The target was an HTH araC/xylS-type domain-containing protein from Niastella, possibly a single domain of it.

Target sequence: MNDIQFSREDVQLFHAIRGKVEKEFKEKLPYTSLVRTFCVNDHELRHGFVHFFGQTIRDYQEELRMQYACELMQANPGMSMQEVAFEAGYNERSTFYRAFSRLRRMTPGEWKRRNIKSK

Starting nanobody, numbered sequentially like the target: QVQLVETGGGLVQPGGSLKLSCAASGSISNIYAMGWYRQAPGKQRELVATMYGAGGTFSEDSVKGRFTISRDNAKNTVYLQMNSLKPEDTAVYYCNAEGLLPSRSEYWGQGTQVTVSS

Here is the predicted structure of the unmutated complex.
């Protein structure tokens, strides 16, 4: 469906959803909570977000976490990878490494080596 | 960063048509929306139409049925086809682009004048 027309209310709604993800990306954001908070059904939430922003809520959240992890490593070179993962919202280092490697195409340690020392 | 270049403005009689183009260049990979605003002298800039990531659109009520936004992804260009132009459409039309990552950002073109005059 290439001819979706959004109402002004749709525009306001999805920008508000984006804002919540941006404020709370370190926390769990289960779709059931978002559905309840914004008074939409699951289909509207998931499909609308993709139509507006070109990516899923989960993918956007993970990218925000990865950017924050990169900022932490730059600002705090002595911070351990366990600490970076925890601050970015991950309970386990392995989950953080898997997400980071997928989104940055290298390990967090490799990223740190390339980006912190080459000022 | 992102540069936006508008073309296609000009002087046209009421009832006429114009097609505006906005070509985006630079760091455009994270741009999720491109669209058009307009500003008449002494008035606030107002949204006219936007094309969003997966192809959905928004158009202001005053232009629905007369203006159509479209996109050429290969050229990173959005267009605004403006038909049945009225004197009240006279304004500077600005291209706008919004990005989500690495941080929320907003970009504007220099604007192109559209004048609808009998």
């Amino acid at each position: 469906m290439n001819d979706i027309q959004f109402s002004r209310e749709d525009v306001q709604l999805f920008h508000a959803i984006r804002g919540k993800v941006e404020k709370e990306f370190k926390e769990k954001l289960p779709y059931t909570s978002l559905v309840r908070t914004f008074c939409v059904n699951d289909h509207e939430l998931r499909h609308g977000f993709v139509h507006f922003f070109g990516q899923t809520i989960r993918d956007y959240q993970e990218e925000l976490r990865m950017q924050y992890a990169c900022e932490l490593m730059q600002a705090n070179p002595g911070m351990s990878m366990q600490e970076v993962a925890f601050e970015a919202g991950y309970n386990e280092r392995s989950t953080f490494y898997r997400a980071f490697s997928r989104l940055r195409r290298m390990t967090p340690g490799e990223w740190k080596r390339r980006n912190i020392k080459s000022k | 960063q992102v540069q936006l270049v508008e073309t296609g403005g000009g002087l046209v009689q009421p009832g006429g048509s114009l097609k505006l183009s906005c070509a985006a260049s630079g760091s455009i990979s994270n741009i999720y929306a491109m669209g058009w605003y307009r500003q008449a002298p002494g008035k606030q800039r107002e949204l006219v139409a936007t094309m969003y990531g997966a192809g959905g659109t928004f158009s202001e009520d005053s232009v629905k049925g007369r203006f159509t936004i479209s996109r050429d992804n290969a050229k990173n260009t959005v267009y605004l086809q403006m038909n049945s132009l009225k004197p009240e459409d006279t304004a500077v039309y600005y291209c706008n682009a919004e990005g989500l990552l690495p941080s929320r950002s907003e970009y504007w073109g220099q604007g192109t004048q559209v004048t609808v005059s009998s």

All structures and effects described here were computed, and none was confirmed by experiment.

The first design replaced I with T at position 28, in the binder's CDR1, and predicted affinity was about the same. Neither side chain made steady contact with the target. The starting design remained the running best.

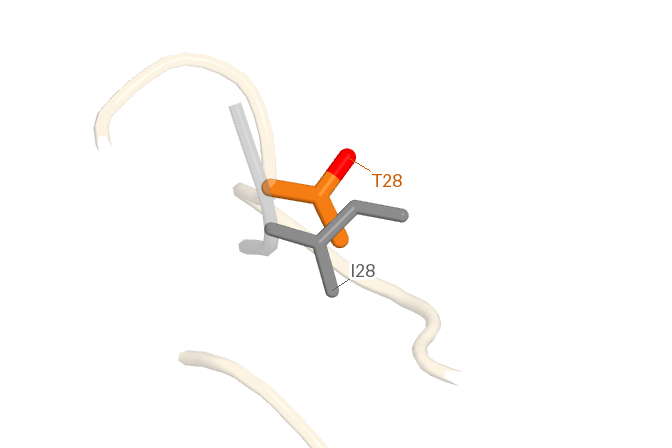
I to T at position 28, with no target residue close enough to draw; close-ups show old side chains in gray, new ones in orange and target residues in blue. The close-ups each come from a single predicted structure, whose polar contacts are dashed; the text counts only contacts that most of the models share.

Replacing G with K at position 56 in CDR2, together with P with S at position 102 in CDR3, sent computed binding far down. The glycine had grazed target I4 and F6, and the proline's backbone had hydrogen-bonded to target Q67. No reliable pose emerged, and the loss could not be assigned to either replacement.

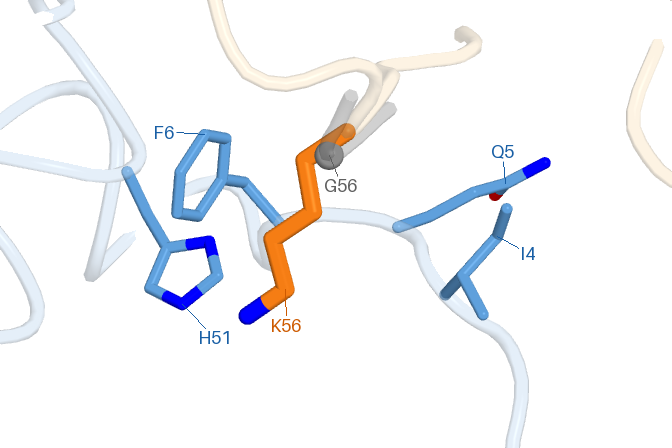
G to K at position 56, with target I4, Q5, F6 and H51.

With S to G at position 105 in CDR3, computed binding hardly moved. This position had no steady contact with the target before or after.

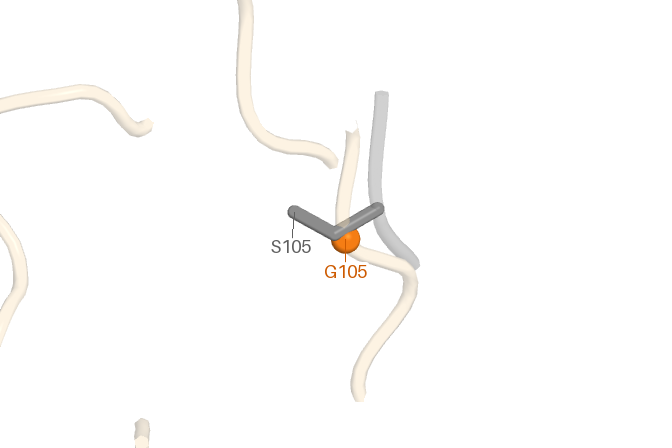
S to G at position 105, with no target residue close enough to draw.

A design with F to W at position 58 in CDR2 was predicted to bind far worse. The phenylalanine had packed against target S7, R8 and V11, whereas the tryptophan design could not be placed with confidence. The site probably had too little room for the larger ring system.

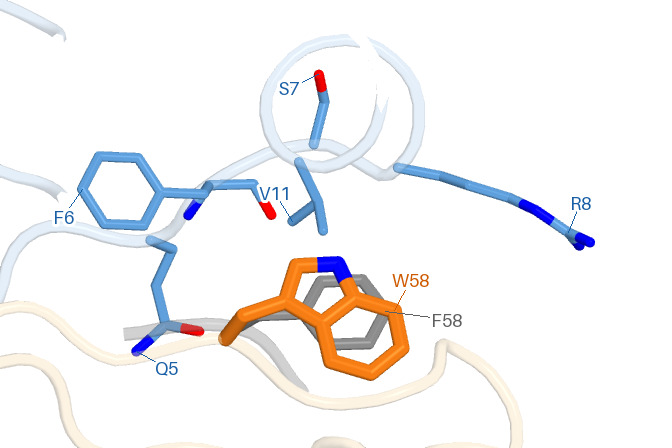
F to W at position 58, with target Q5, F6, S7, R8 and V11.

Y to G at position 52 in CDR2 lowered predicted affinity. The tyrosine had rested against target F6 and F52, while glycine only brushed target H51 and F52. Binder A54 gained packing against target V50, and binder G56 a backbone hydrogen bond with target H51, but these apparently could not make up for the lost aromatic packing.

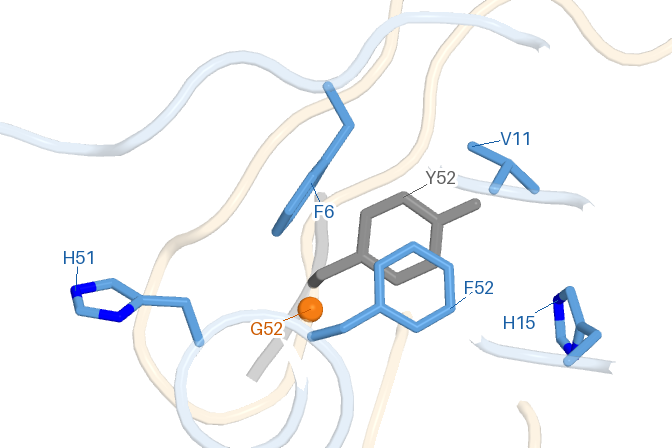
Y to G at position 52, with target F6, V11, H15, H51 and F52.

Computed binding also went down with G to I at position 56. Isoleucine packed against target F6, H51 and F52, and binder T57 reached target D3, but binder Y52 lost its contact with target F6. The added bulk may have competed with the tyrosine for the same surface.

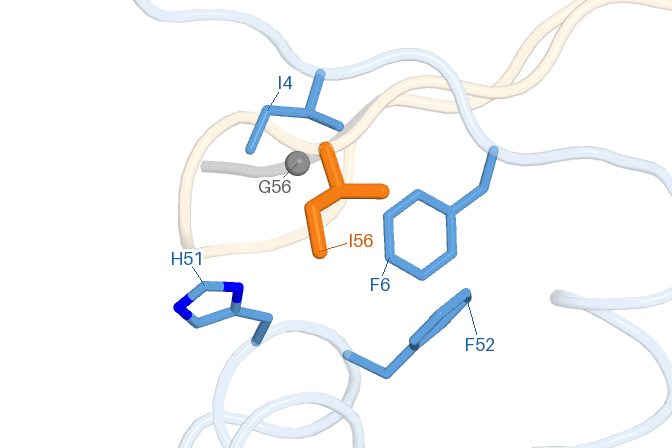
G to I at position 56, with target I4, F6, H51 and F52.

L to Q at position 100 in CDR3 left predicted affinity essentially unchanged. Leucine had packed against target R18, F53 and Y60; glutamine instead lay against target G54 and Q55, hydrogen-bonding to the glycine's backbone. Binder E98 gained a salt bridge with target R18, and binder Y32 and L101 made new contacts. Meanwhile, binder A54 lost its backbone bond to target H51, and binder R104 its packing against target R18 and E22. Gains and losses seemed to cancel, and the leucine was kept.

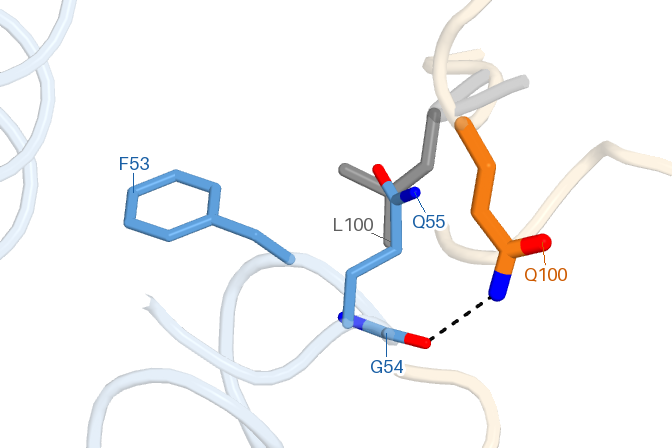
L to Q at position 100, with the old binder overlaid on the new pose and target F53, G54 and Q55 drawn.

Predicted affinity was far lower with Y to D at both position 32 in CDR1 and position 52. Binder Y32 had hydrogen-bonded to target R18 and packed against target F53, while binder Y52 had covered target F6 and F52. No dependable pose was found. Short, charged side chains were plausibly poor partners for these rings, though their separate effects were unknown.

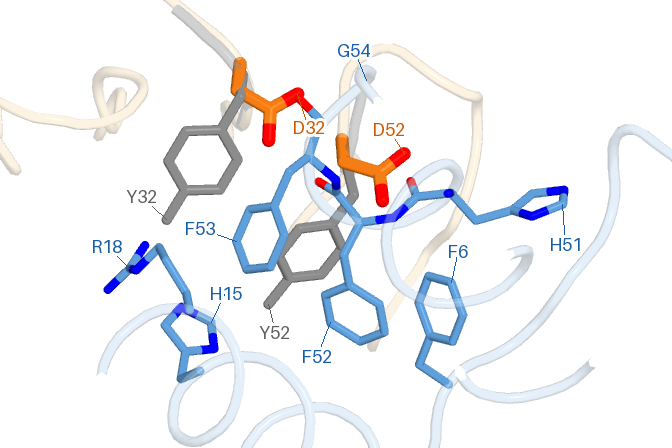
Y to D at positions 32 and 52, overlaid on the earlier design's pose, with target F6, H15, R18, H51, F52 and F53.

The design combining G to R at position 56 with L to V at position 100 was predicted to bind far worse. Its placement was too uncertain to read contacts from. Arginine might have crowded target I4 and F6, or valine might have fallen short of target R18, F53 and Y60.

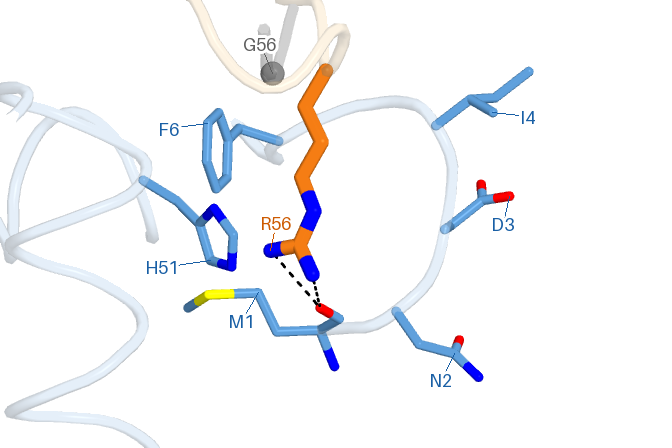
G to R at position 56, with target M1, N2, D3, I4, F6 and H51.

Y to M at position 32 and F to D at position 58 together brought computed binding sharply down, leaving no trustworthy pose. Methionine lacked the hydroxyl that could bond to target R18, and aspartate offered little nonpolar surface to target V11. Either could have contributed.

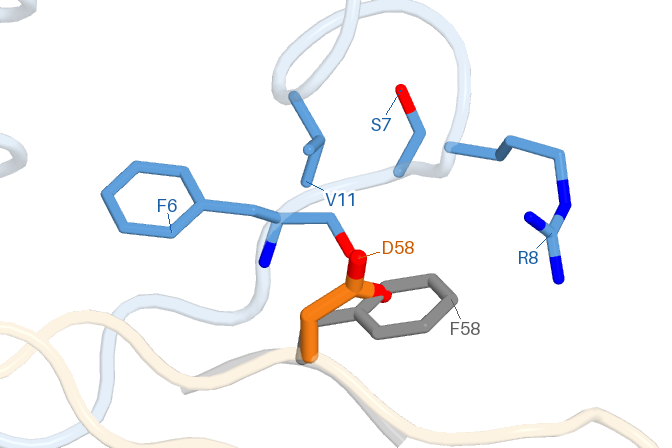
F to D at position 58, overlaid on the earlier design's pose, with target F6, S7, R8 and V11.

When G to I at position 56 was paired with T to P at position 57 in CDR2, predicted affinity matched the running best fairly closely. Isoleucine packed against target I4, Q5, F6 and H51. Proline kept the threonine's backbone bond with target F6, lost the one with target I4, and packed against target Q5 instead of hydrogen-bonding to it. Binder Y32, Y52 and L100 also gained packing. Since isoleucine alone had lowered computed binding, proline apparently helped the loop accommodate it. The pair was not retained.

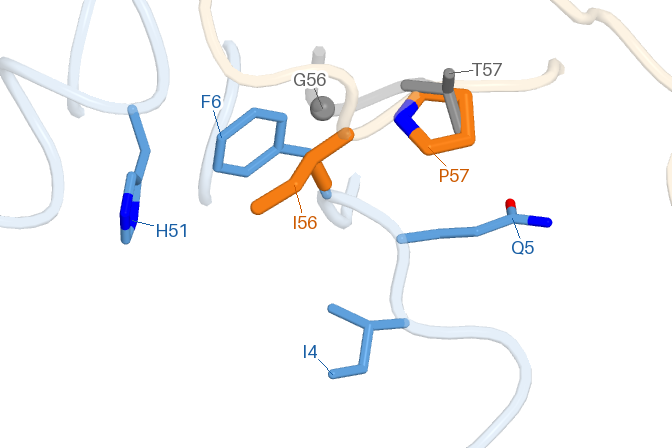
G to I at position 56 and T to P at position 57, with target I4, Q5, F6 and H51.

With L to F at position 100, the nanobody was predicted to bind worse. Phenylalanine still packed against target F53 and Y60 and reached target Q55, but lost target R18. The flat, rigid ring perhaps fitted this hollow less well than leucine's branched chain.

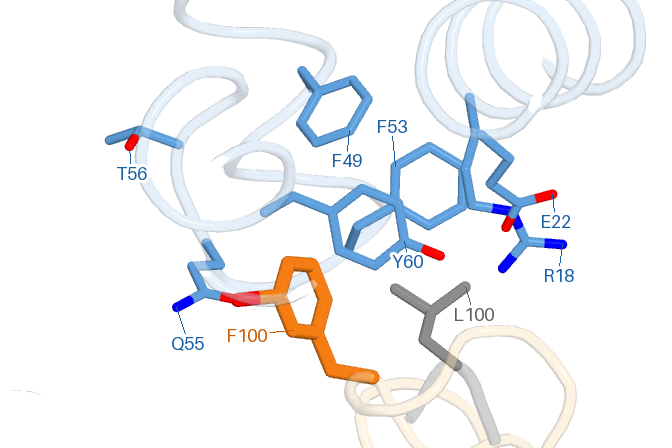
L to F at position 100, with target R18, E22, F53, Q55 and Y60 among the residues drawn.

Y to F at position 52, combined with L to I at position 101 in CDR3, made little difference to computed binding. The new ring still packed against target F6 and F52, suggesting that the hydroxyl was dispensable. Isoleucine kept contact with target E63 and exchanged target Y60 for Q55.

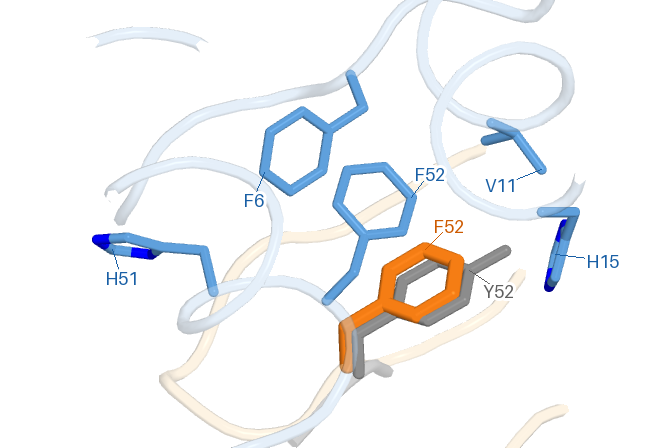
Y to F at position 52, with target F6, V11, H15, H51 and F52.

Predicted affinity held roughly level after G to D at position 53 in CDR2. Glycine had lightly touched target H51 and F52; aspartate made no steady contact, and binder A54 lost its backbone bond with target H51. The starting design was still the running best.

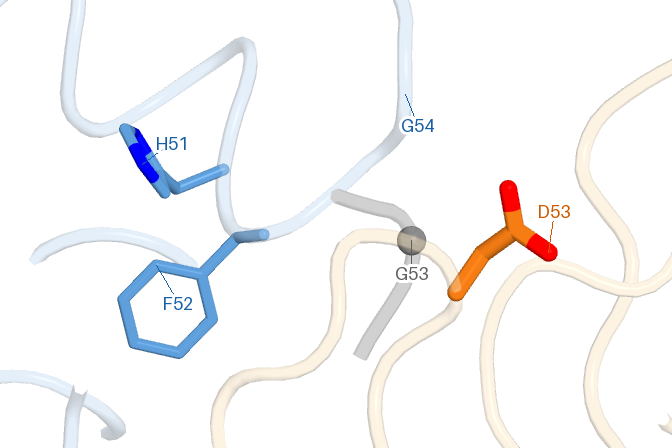
G to D at position 53, with target H51, F52 and G54.

I to L at position 31 in CDR1 and E to K at position 98 in CDR3 raised computed binding, and this design became the running best. Position 31 had no steady target contact in either form. The glutamate had skimmed target H15 and R18, but the lysine held no contact. Elsewhere, binder Y52 gained packing against target V11 and binder L100 against target Q55, while binder P102 lost its bond to target Q67. The benefit was presumably indirect, and neither replacement could be credited alone.

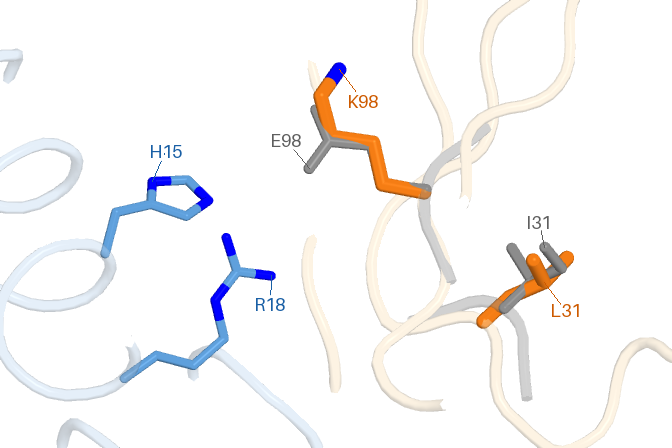
I to L at position 31 and E to K at position 98, with target H15 and R18.

On this new running best, L to Q at position 100 lowered predicted affinity. Leucine's packing against target R18, F53, Q55 and Y60 shrank to glancing contact with F53 and Q55. Binder Y52 lost target V11, and binder G53 lost a backbone bond it now had with target F52. Earlier, this replacement had come with a salt bridge from binder E98 to target R18. Lysine could not supply that bridge, which might explain the different outcome.

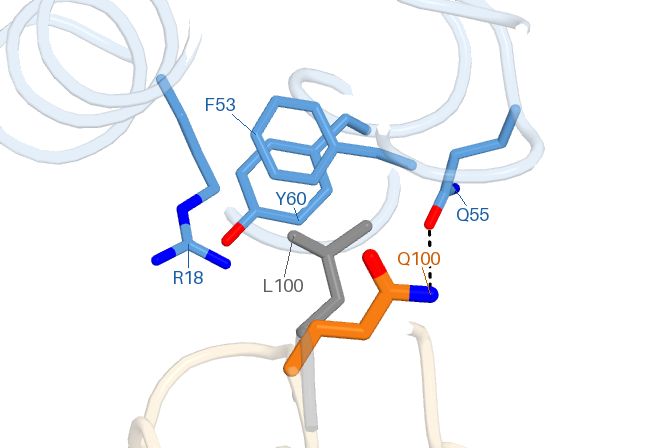
L to Q at position 100, with target R18, F53, Q55 and Y60.

The running best with G to A at position 53 was predicted to bind better, and the replacement was kept. Alanine preserved the backbone bond with target F52, added one with target H51 and packed against target F53. Binder Y52 also reached target H15. A methyl group probably filled a small space and steadied the loop, whereas the larger, charged aspartate had found no steady contact in the starting background.

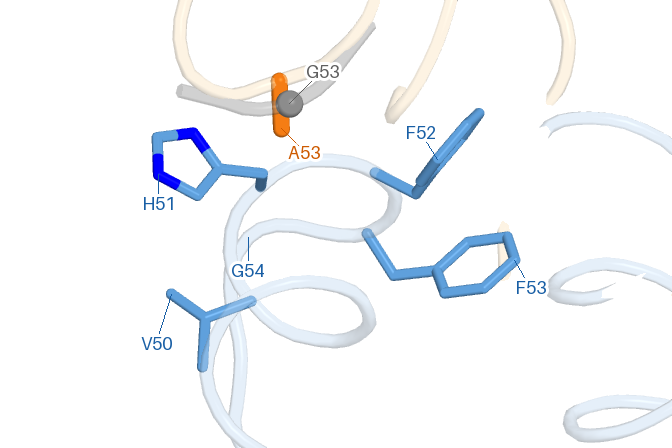
G to A at position 53, with target V50, H51, F52, F53 and G54.

This design was the best overall, carrying I to L at position 31, G to A at position 53 and E to K at position 98. It was predicted to bind far better than the start, with moderate confidence in the modelled interface.

Final sequence: QVQLVETGGGLVQPGGSLKLSCAASGSISNLYAMGWYRQAPGKQRELVATMYAAGGTFSEDSVKGRFTISRDNAKNTVYLQMNSLKPEDTAVYYCNAKGLLPSRSEYWGQGTQVTVSS

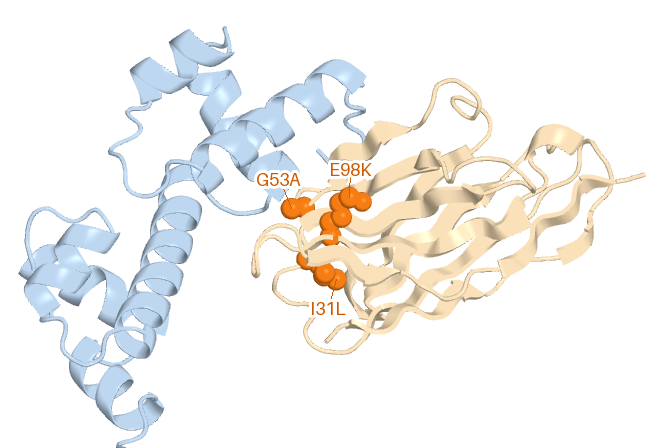
The whole final complex, with the target in pale blue, the binder in pale orange and side chains that differ from the start as orange spheres.

Against this target, the predictions favored an aromatic ring at binder position 52 against target F6 and F52, a small alanine at 53 beside target F53, and phenylalanine at 58 against target S7, R8 and V11. Leucine suited position 100, among target R18, F53, Q55 and Y60. Tyrosine at 32, replaced only in pairs, combined packing with hydrogen bonds to target H15 and R18. Backbone bonds tied binder A53 and A54 to target H51, and binder T57 to target I4 and F6. Salt bridges joined binder framework E60 to target R8 and binder R104 to target E22, although their value went untested. The predictions also favored L31 and K98 as a pair. They argued against removing the ring at 52, tryptophan at 58, phenylalanine at 100, glutamine at 100 alongside that pair, and bulk at 56 unless the neighboring loop could accommodate it.